A leucine on a strand of ribosome-binding factor A, from Planctomycetaceae, lies at the heart of this site, where all three CDR loops of the starting nanobody meet it. Structures and outcomes here are all computed: a model's assessment of the interface settles each comparison, and nothing is measured.

Target sequence: MSKKPVRRGRSVSKFGDVPRRPDRKTLQLCEQVRHTLEYVLTGELDDDQLRMLYVAKVEPAPDADRLMVTVVPLTKDLRPDPVEVTTRLHANAPRLRAAVAASISRRKVPDLMYRFVETDPAAAEGSSSRGAEAVEEE

Starting nanobody: QVQLVESGGGLVQPGGSLRLSCVASGFTLSNLIINWFRQAPGKEREFVAGVLLQYNRIYYADSVKGRFTVSRDDAKNTVYLQMNSLKPEDTGVYYCKRSRLYSEDGLWGQGTQVTVSS

Backbone model:
Amino acid sequence: MSKKPVRRGRSVSKFGDVPRRPDRKTLQLCEQVRHTLEYVLTGELDDDQLRMLYVAKVEPAPDADRLMVTVVPLTKDLRPDPVEVTTRLHANAPRLRAAVAASISRRKVPDLMYRFVETDPAAAEGSSSRGAEAVEEE
Amino acid sequence: QVQLVESGGGLVQPGGSLRLSCVASGFTLSNLIINWFRQAPGKEREFVAGVLLQYNRIYYADSVKGRFTVSRDDAKNTVYLQMNSLKPEDTGVYYCKRSRLYSEDGLWGQGTQVTVSS
């Protein structure tokens, strides 16, 4: 009588459309970073162009060592100049990274990339951001 | 009834001051955004100043920074726009608008006229 365990849980090895899902620690890091960046934008920067922004999400790009920070206008009828926003984010990037480093317990500070979305979310999401958008679902 | 009502506009000489009020009825000013806009005849409505109420984060258009100040009185459910060193370019109808984060939807006031001329 054979007693071999024949149950092999096959992974759901699928096609390339399977949503990528970061682990729990990575998602917690992203939320900590989002909170810190919101705090800095609300109180620490003396820059009205940046104060008109909201940190909509922070997500792995592709993992916990490099994060994508998506910023949007506080309301859609505010129309910050995208070039000015990008320039000012880059000018403040060392300060923003330092604030993140001070707020997290992780030894390695993630690199931060910034993306400004000035139009309807549908229009902004119409290009190559599919993986990041899939994490945003309720 | 949910509404915003602006007041405090008027005629003033260049260099003068006015304080506009934006009074909220039917809801409490909290966790919302109040933006001030203005519209001169023949021009598009333009942003002036605003506040994200949750964090008291105040922000200004470059054309008014240093001359205008946003403040609030939560007991009176009111946001103020203090306008100093007024210029003829500041002439227009001033509106306050209530919005939520990253939203096109909003509640507009009826507007109050500000005229700066000699």
């Amino acid at each position: 009588m054979s007693k071999k365990p024949v149950r092999r849980g096959r992974s759901v090895s699928k096609f390339g459309d399977v949503p990528r899902r970061p682990d729990r620690k990575t998602l917690q890091l992203c939320e900590q970073v989002r909170h810190t960046l919101e705090y800095v934008l609300t109180g620490e920067l003396d820059d009205d162009q940046l104060r008109m922004l909201y940190v909509a999400k922070v997500e792995p790009a592709p993992d916990a060592d490099r994060l994508m920070v998506t910023v949007v206008p506080l309301t859609k009828d505010l129309r910050p100049d995208p070039v000015e926003v990008t320039t000012r984010l880059h000018a403040n990037a060392p300060r923003l990274r330092a604030a993140v480093a001070a707020s997290i317990s992780r030894r390695k500070v993630p690199d931060l990339m910034y993306r400004f979305v000035e139009t309807d979310p549908a229009a902004a999401e119409g290009s190559s951001s599919r993986g990041a958008e899939a994490v945003e679902e309720e | 009834q949910v509404q915003l009502v602006e007041s405090g506009g008027g005629l003033v000489q260049p260099g003068g001051s006015l304080r506009l009020s934006c009074v909220a009825s039917g809801f409490t000013l909290s966790n919302l955004i109040i933006n001030w806009f203005r519209q001169a005849p023949g021009k598009e409505r333009e942003f002036v100043a605003g506040v994200l109420l949750q964090y008291n984060r105040i922000y200004y258009a470059d054309s008014v920074k240093g001359r205008f100040t946003v403040s609030r009185d939560d007991a009176k459910n009111t946001v103020y726009l203090q306008m100093n060193s007024l210029k003829p370019e500041d002439t227009g109808v001033y509106y306050c608008k209530r919005s939520r984060l990253y939203s096109e939807d909003g509640l507009w006031g009826q507007g109050t006229q500000v005229t700066v001329s000699s």

Numbering runs sequentially along each chain and follows no antibody scheme, and the target's central leucine is Leu74. Each variant is made from and compared with the reference, the best design so far, which at first is the starting nanobody.

The first swap is tyrosine 59 to glutamate, in the binder's CDR2, where the ring lies against the target's Arg51, Met52, Leu74 and Leu78. The variant ranks far worse. It has no reliable pose, so its contacts are unknown, but a carboxylate is probably a poor substitute for a ring on this largely nonpolar patch. Tyr59 stays.

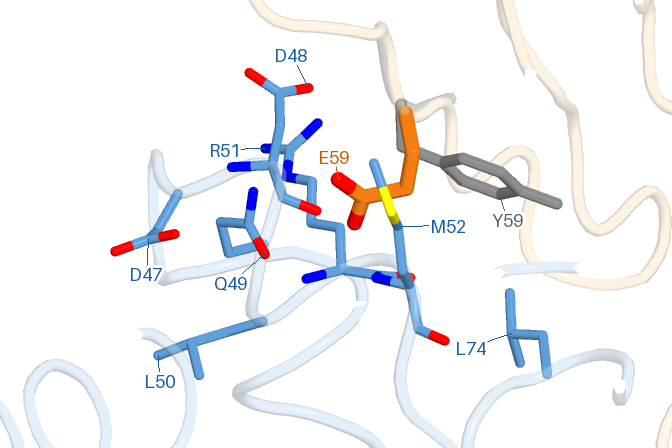
Tyrosine 59 (gray) to glutamate (orange), laid onto the reference pose, with target residues including Arg51, Met52 and Leu74 in blue. Throughout, dashed lines are the polar contacts of just the one model drawn; only those that persist from model to model count as bonds in the text.

In CDR3, the swap of glutamate 104 to valine replaces a side chain that rests on the target's Lys76. It is predicted to be neutral and is not kept. Valine still meets Lys76 and also reaches target Ala122, which suggests that the negative charge contributes little here.

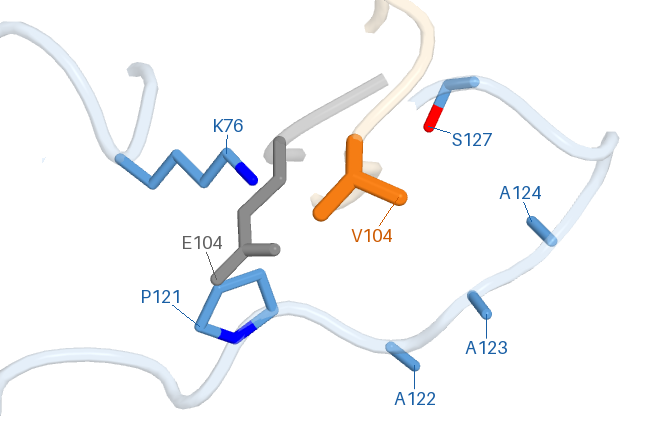
Glutamate 104 to valine, with the old binder laid onto the new pose near target Lys76, Pro121 and Ala122.

Next door, serine 103 to glutamate alters a residue that only grazes the target's Thr75 and Lys76. This variant ranks about the same, so the reference stands. Glu103 makes a backbone-to-backbone hydrogen bond with Lys76, an interaction that does not use the new carboxylate.

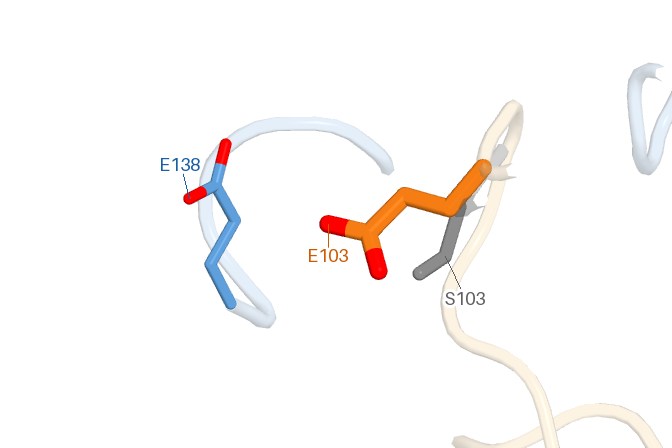
Serine 103 to glutamate, with target Glu138.

Tyrosine 59 to asparagine puts a small, uncharged amide where the binder's ring meets target Arg51, Met52, Leu74 and Leu78. The variant is predicted to bind much more weakly and is dropped. The model cannot place it with confidence; asparagine is likely too short and polar to cover the methionine and leucines.

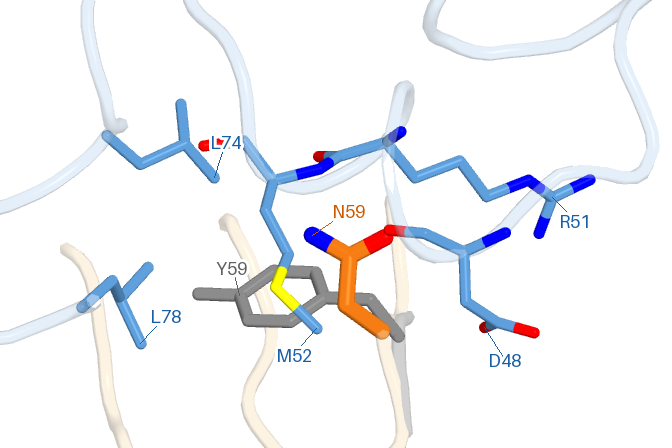
Tyrosine 59 to asparagine, overlaid on the reference pose beside target Arg51, Met52, Leu74 and Leu78.

Tyrosine 59 to glycine removes the side chain from that same patch altogether. In silico it underperforms by a wide margin, and Tyr59 remains. No dependable complex emerges. Lost packing is the simplest explanation, though a more flexible backbone may contribute.

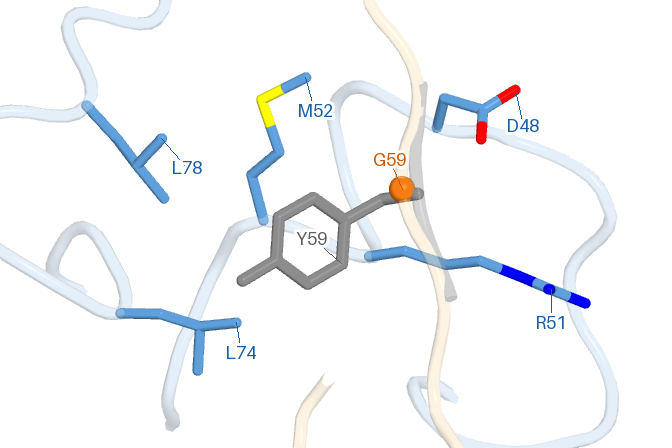
Tyrosine 59 to glycine, placed on the reference pose with target Met52, Leu74 and Leu78.

In CDR1, isoleucine 33 to valine trims a methyl group from a side chain touching the target's Leu74 and Thr75. The ranking is essentially unchanged, and Ile33 is retained. Valine holds on to Thr75 but loses Leu74, while the binder's Tyr59 picks up target Asp48. Either the lost contact matters little or the new one offsets it.

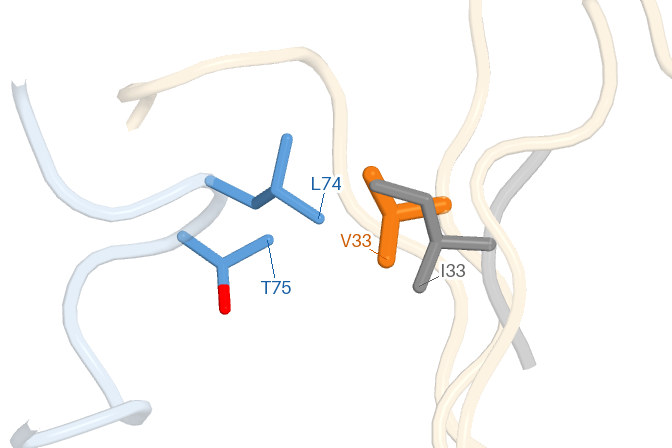
Isoleucine 33 to valine, next to target Leu74 and Thr75.

The next variant takes arginine 57 to tyrosine in CDR2. The arginine forms a salt bridge with the target's Glu38, lies along Leu41, Thr42 and Arg51, and hydrogen bonds to the backbone of Leu53. The swap is predicted to be strongly deleterious and is set aside. Its pose is uncertain, plausibly because a rigid, neutral ring cannot reproduce the charge and hydrogen bonding of a guanidinium group.

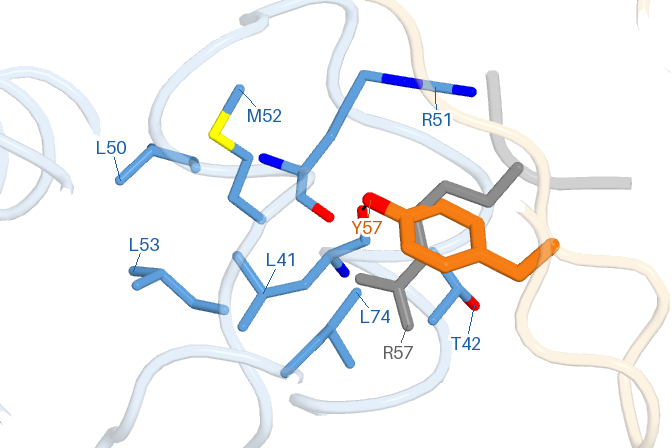
Arginine 57 to tyrosine, among target Leu41, Thr42, Arg51 and Leu53.

Arginine 57 to threonine puts a short, branched residue in place of the long one that reaches target Glu38 and Leu53. It ranks far below the reference, so Arg57 stays. No trustworthy binding mode is found. Threonine can hydrogen bond, but presumably lacks both the reach and the charge that this spot calls for.

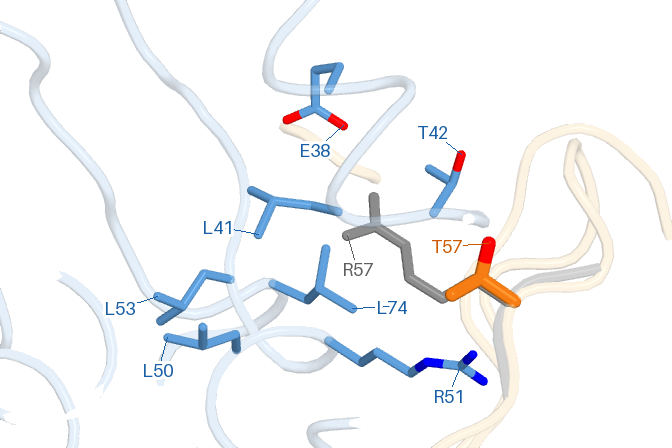
Arginine 57 to threonine, laid onto the reference pose near target Glu38, Thr42, Arg51 and Leu53.

Also in CDR2, leucine 52 to tryptophan enlarges a side chain that sits against the target's Leu74. The variant is predicted to bind more tightly and becomes the reference. The indole keeps Leu74 and extends to target Glu38 and Tyr54, and the binder's Tyr59 gains contact with target Asp48. The broad ring probably covers surface that leucine leaves open.

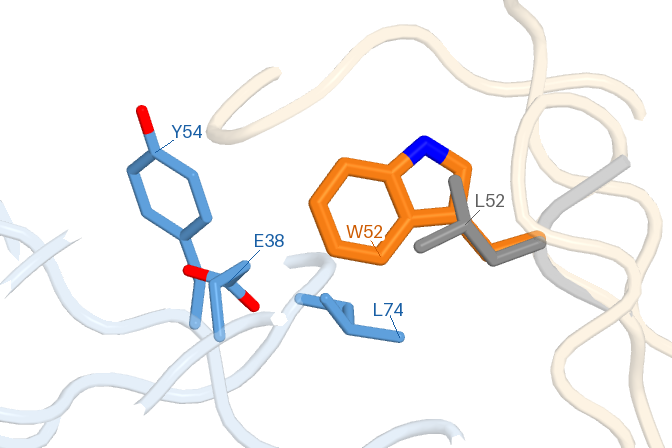
Leucine 52 to tryptophan, with target Glu38, Tyr54 and Leu74.

With Trp52 in place, tyrosine 59 to aspartate replaces a ring that now touches target Asp48 as well as Arg51, Met52, Leu74 and Leu78. Predicted binding is much weaker, and the swap is discarded. The variant has no convincing pose. A short acid likely gives up the nonpolar packing and may also repel Asp48.

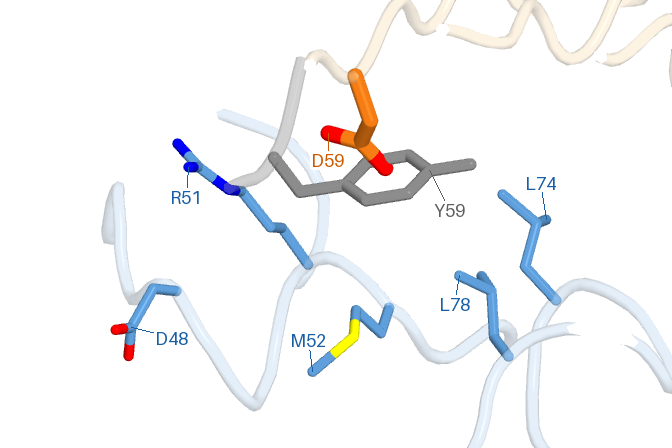
Tyrosine 59 to aspartate, beside target Asp48, Arg51, Met52, Leu74 and Leu78.

Isoleucine 58 to valine shortens a CDR2 residue whose backbone hydrogen bonds to the target's Arg51. The variant ranks level with the reference and is not adopted. The bond persists, as expected of a main-chain interaction, and the binder's Tyr59 slips away from target Asp48 at no evident cost.

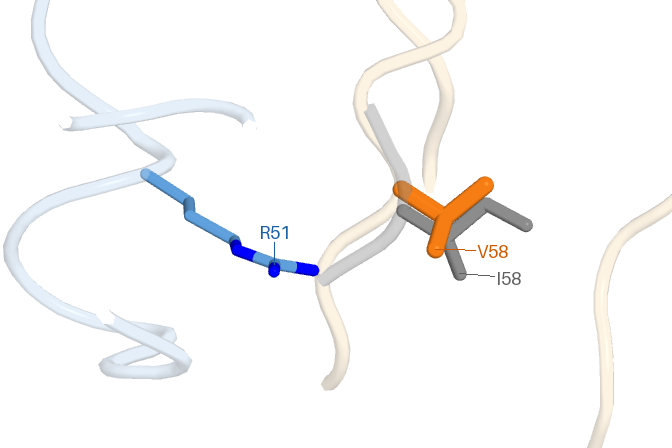
Isoleucine 58 to valine, with target Arg51.

Tyrosine 59 to serine keeps a hydroxyl but removes the ring lying on target Asp48, Arg51, Met52, Leu74 and Leu78. It ranks far worse, leaving the reference as it is. The complex cannot be modelled reliably, and a hydroxyl so close to the backbone seems to be no substitute for aromatic bulk.

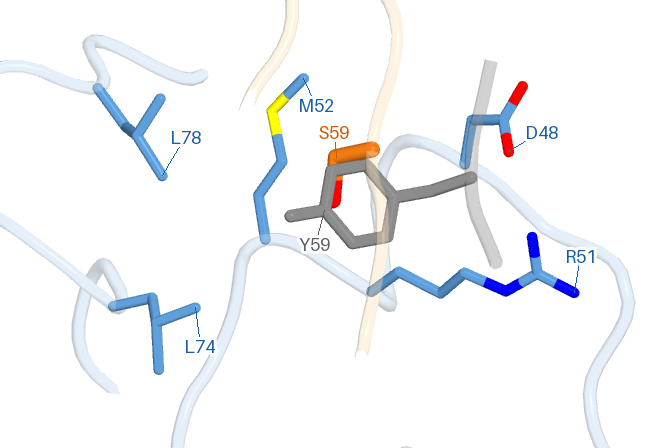
Tyrosine 59 to serine, facing target Asp48, Arg51, Met52, Leu74 and Leu78.

Tyrosine 55 to valine takes a ring out of CDR2 where, in the current reference, it touches the target's Glu38 and Thr42. This variant outperforms the reference in silico and replaces it, carrying Trp52 along. Valine touches only Thr42. The binder's Trp52 also loses target Glu38, and its Tyr59 loses target Asp48 and Arg51. These losses do not explain the gain, although a compact side chain may sit more easily against the helix.

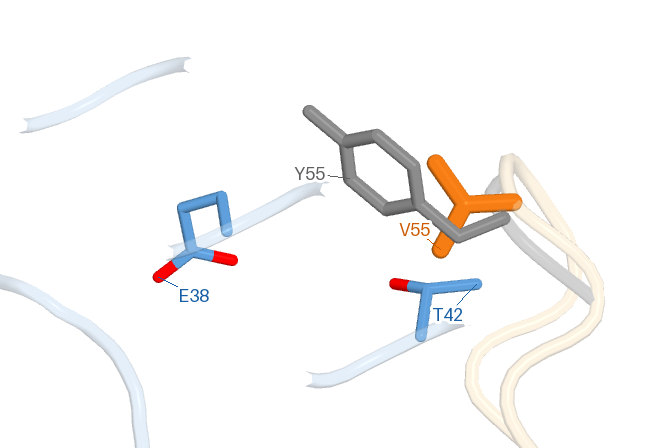
Tyrosine 55 to valine, near target Glu38 and Thr42.

In CDR3, arginine 100 to lysine conserves the charge of a residue that just brushes the target's Leu74 and Thr75. The predicted effect is neutral, and Arg100 stays. Lysine is equally peripheral, so neither side chain appears to do much at the interface.

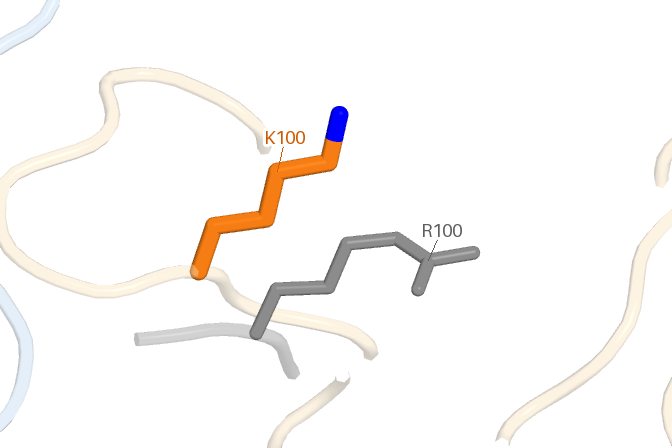
Arginine 100 to lysine, with no target residue near enough to draw.

Serine 103 to tyrosine adds bulk at a CDR3 position whose backbone, in this reference, hydrogen bonds to that of target Lys76. The ranking hardly moves, and the swap is not carried forward. Tyr103 loses the bond and only skims Lys76, while the binder's Asp62 gains a salt bridge with target Arg88. The changes may cancel, or both may be minor.

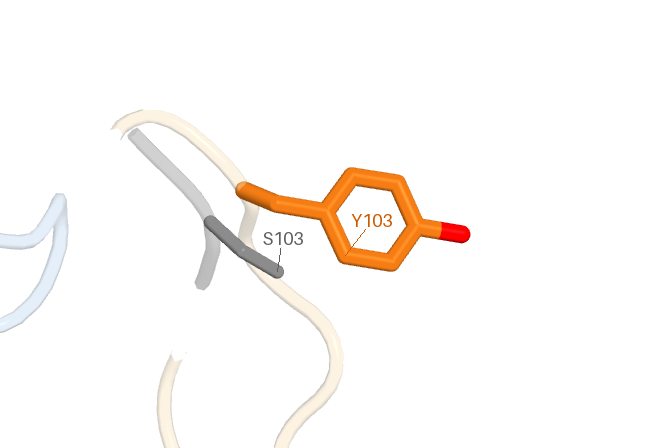
Serine 103 to tyrosine, with the old binder laid onto the new pose and no target residue within drawing range.

Tyrosine 59 to tryptophan brings a larger aromatic group to the spot where the binder now contacts target Met52, Leu74 and Leu78. The variant is predicted to bind more weakly, so tyrosine is kept. Tryptophan retains those contacts and adds target Asp48 and Arg51, so the contacts alone do not account for the drop. A ring apparently preserves the pose, but the larger one may fit less comfortably.

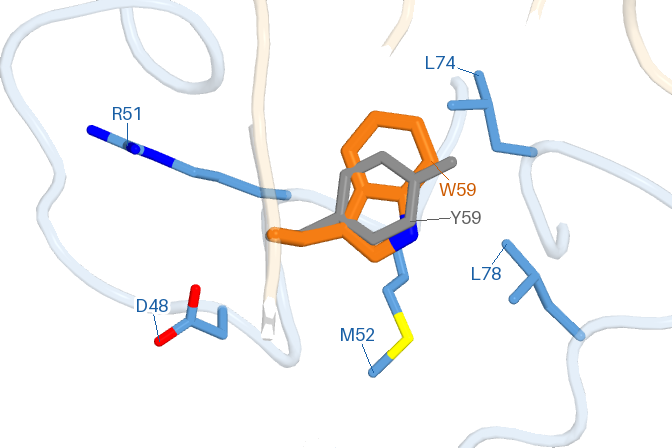
Tyrosine 59 to tryptophan, against target Asp48, Arg51, Met52, Leu74 and Leu78.

Tyrosine 59 to arginine trades the ring on target Met52, Leu74 and Leu78 for a long, positively charged chain. It is predicted to be highly deleterious and is not taken up. No credible pose results, which suggests that length cannot stand in for a flat, largely nonpolar ring.

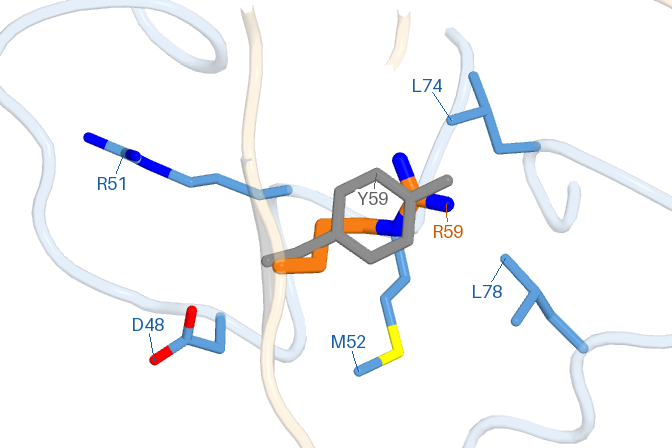
Tyrosine 59 to arginine, overlaid on the reference pose with target Met52, Leu74 and Leu78.

The best design overall carries leucine 52 to tryptophan and tyrosine 55 to valine. It ranks far better than the starting nanobody, and its interface is predicted with confidence.

Final nanobody: QVQLVESGGGLVQPGGSLRLSCVASGFTLSNLIINWFRQAPGKEREFVAGVWLQVNRIYYADSVKGRFTVSRDDAKNTVYLQMNSLKPEDTGVYYCKRSRLYSEDGLWGQGTQVTVSS

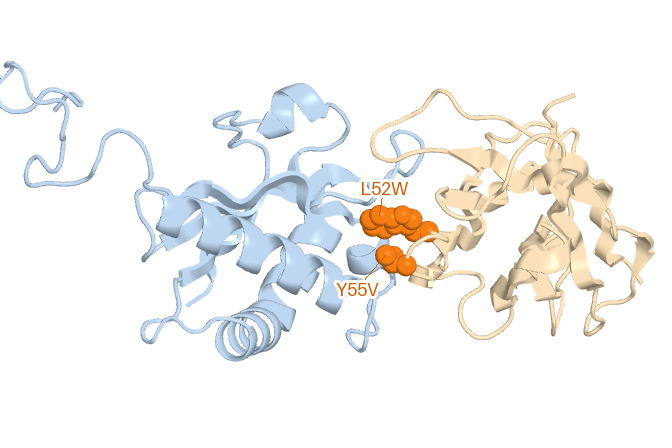
The whole final complex, with the target in pale blue, the binder in pale orange, and the binder's Trp52 and Val55 side chains as orange spheres.

The predictions favor a binder anchored through CDR2. Position 59 prefers tyrosine against the target's Met52, Leu74 and Leu78, and position 57 prefers arginine, which pairs with target Glu38 and hydrogen bonds to the nearby backbone. Around these anchors, the models favor a broad tryptophan at 52, spanning target Tyr54 and Leu74, and a compact valine at 55, beside target Thr42.

The modelled interface also includes salt bridges from binder Lys65 to target Asp46 and Asp48 and from binder Lys97 to target Asp77, along with a backbone hydrogen bond between binder Tyr102 and target Leu74, though no variant tests these. Binder positions 33, 58, 100, 103 and 104 tolerate the swaps tried but gain nothing from them. The predictions argue most strongly against giving up the long, charged side chain at 57 or putting a small or charged residue at 59, where even tryptophan falls short of tyrosine.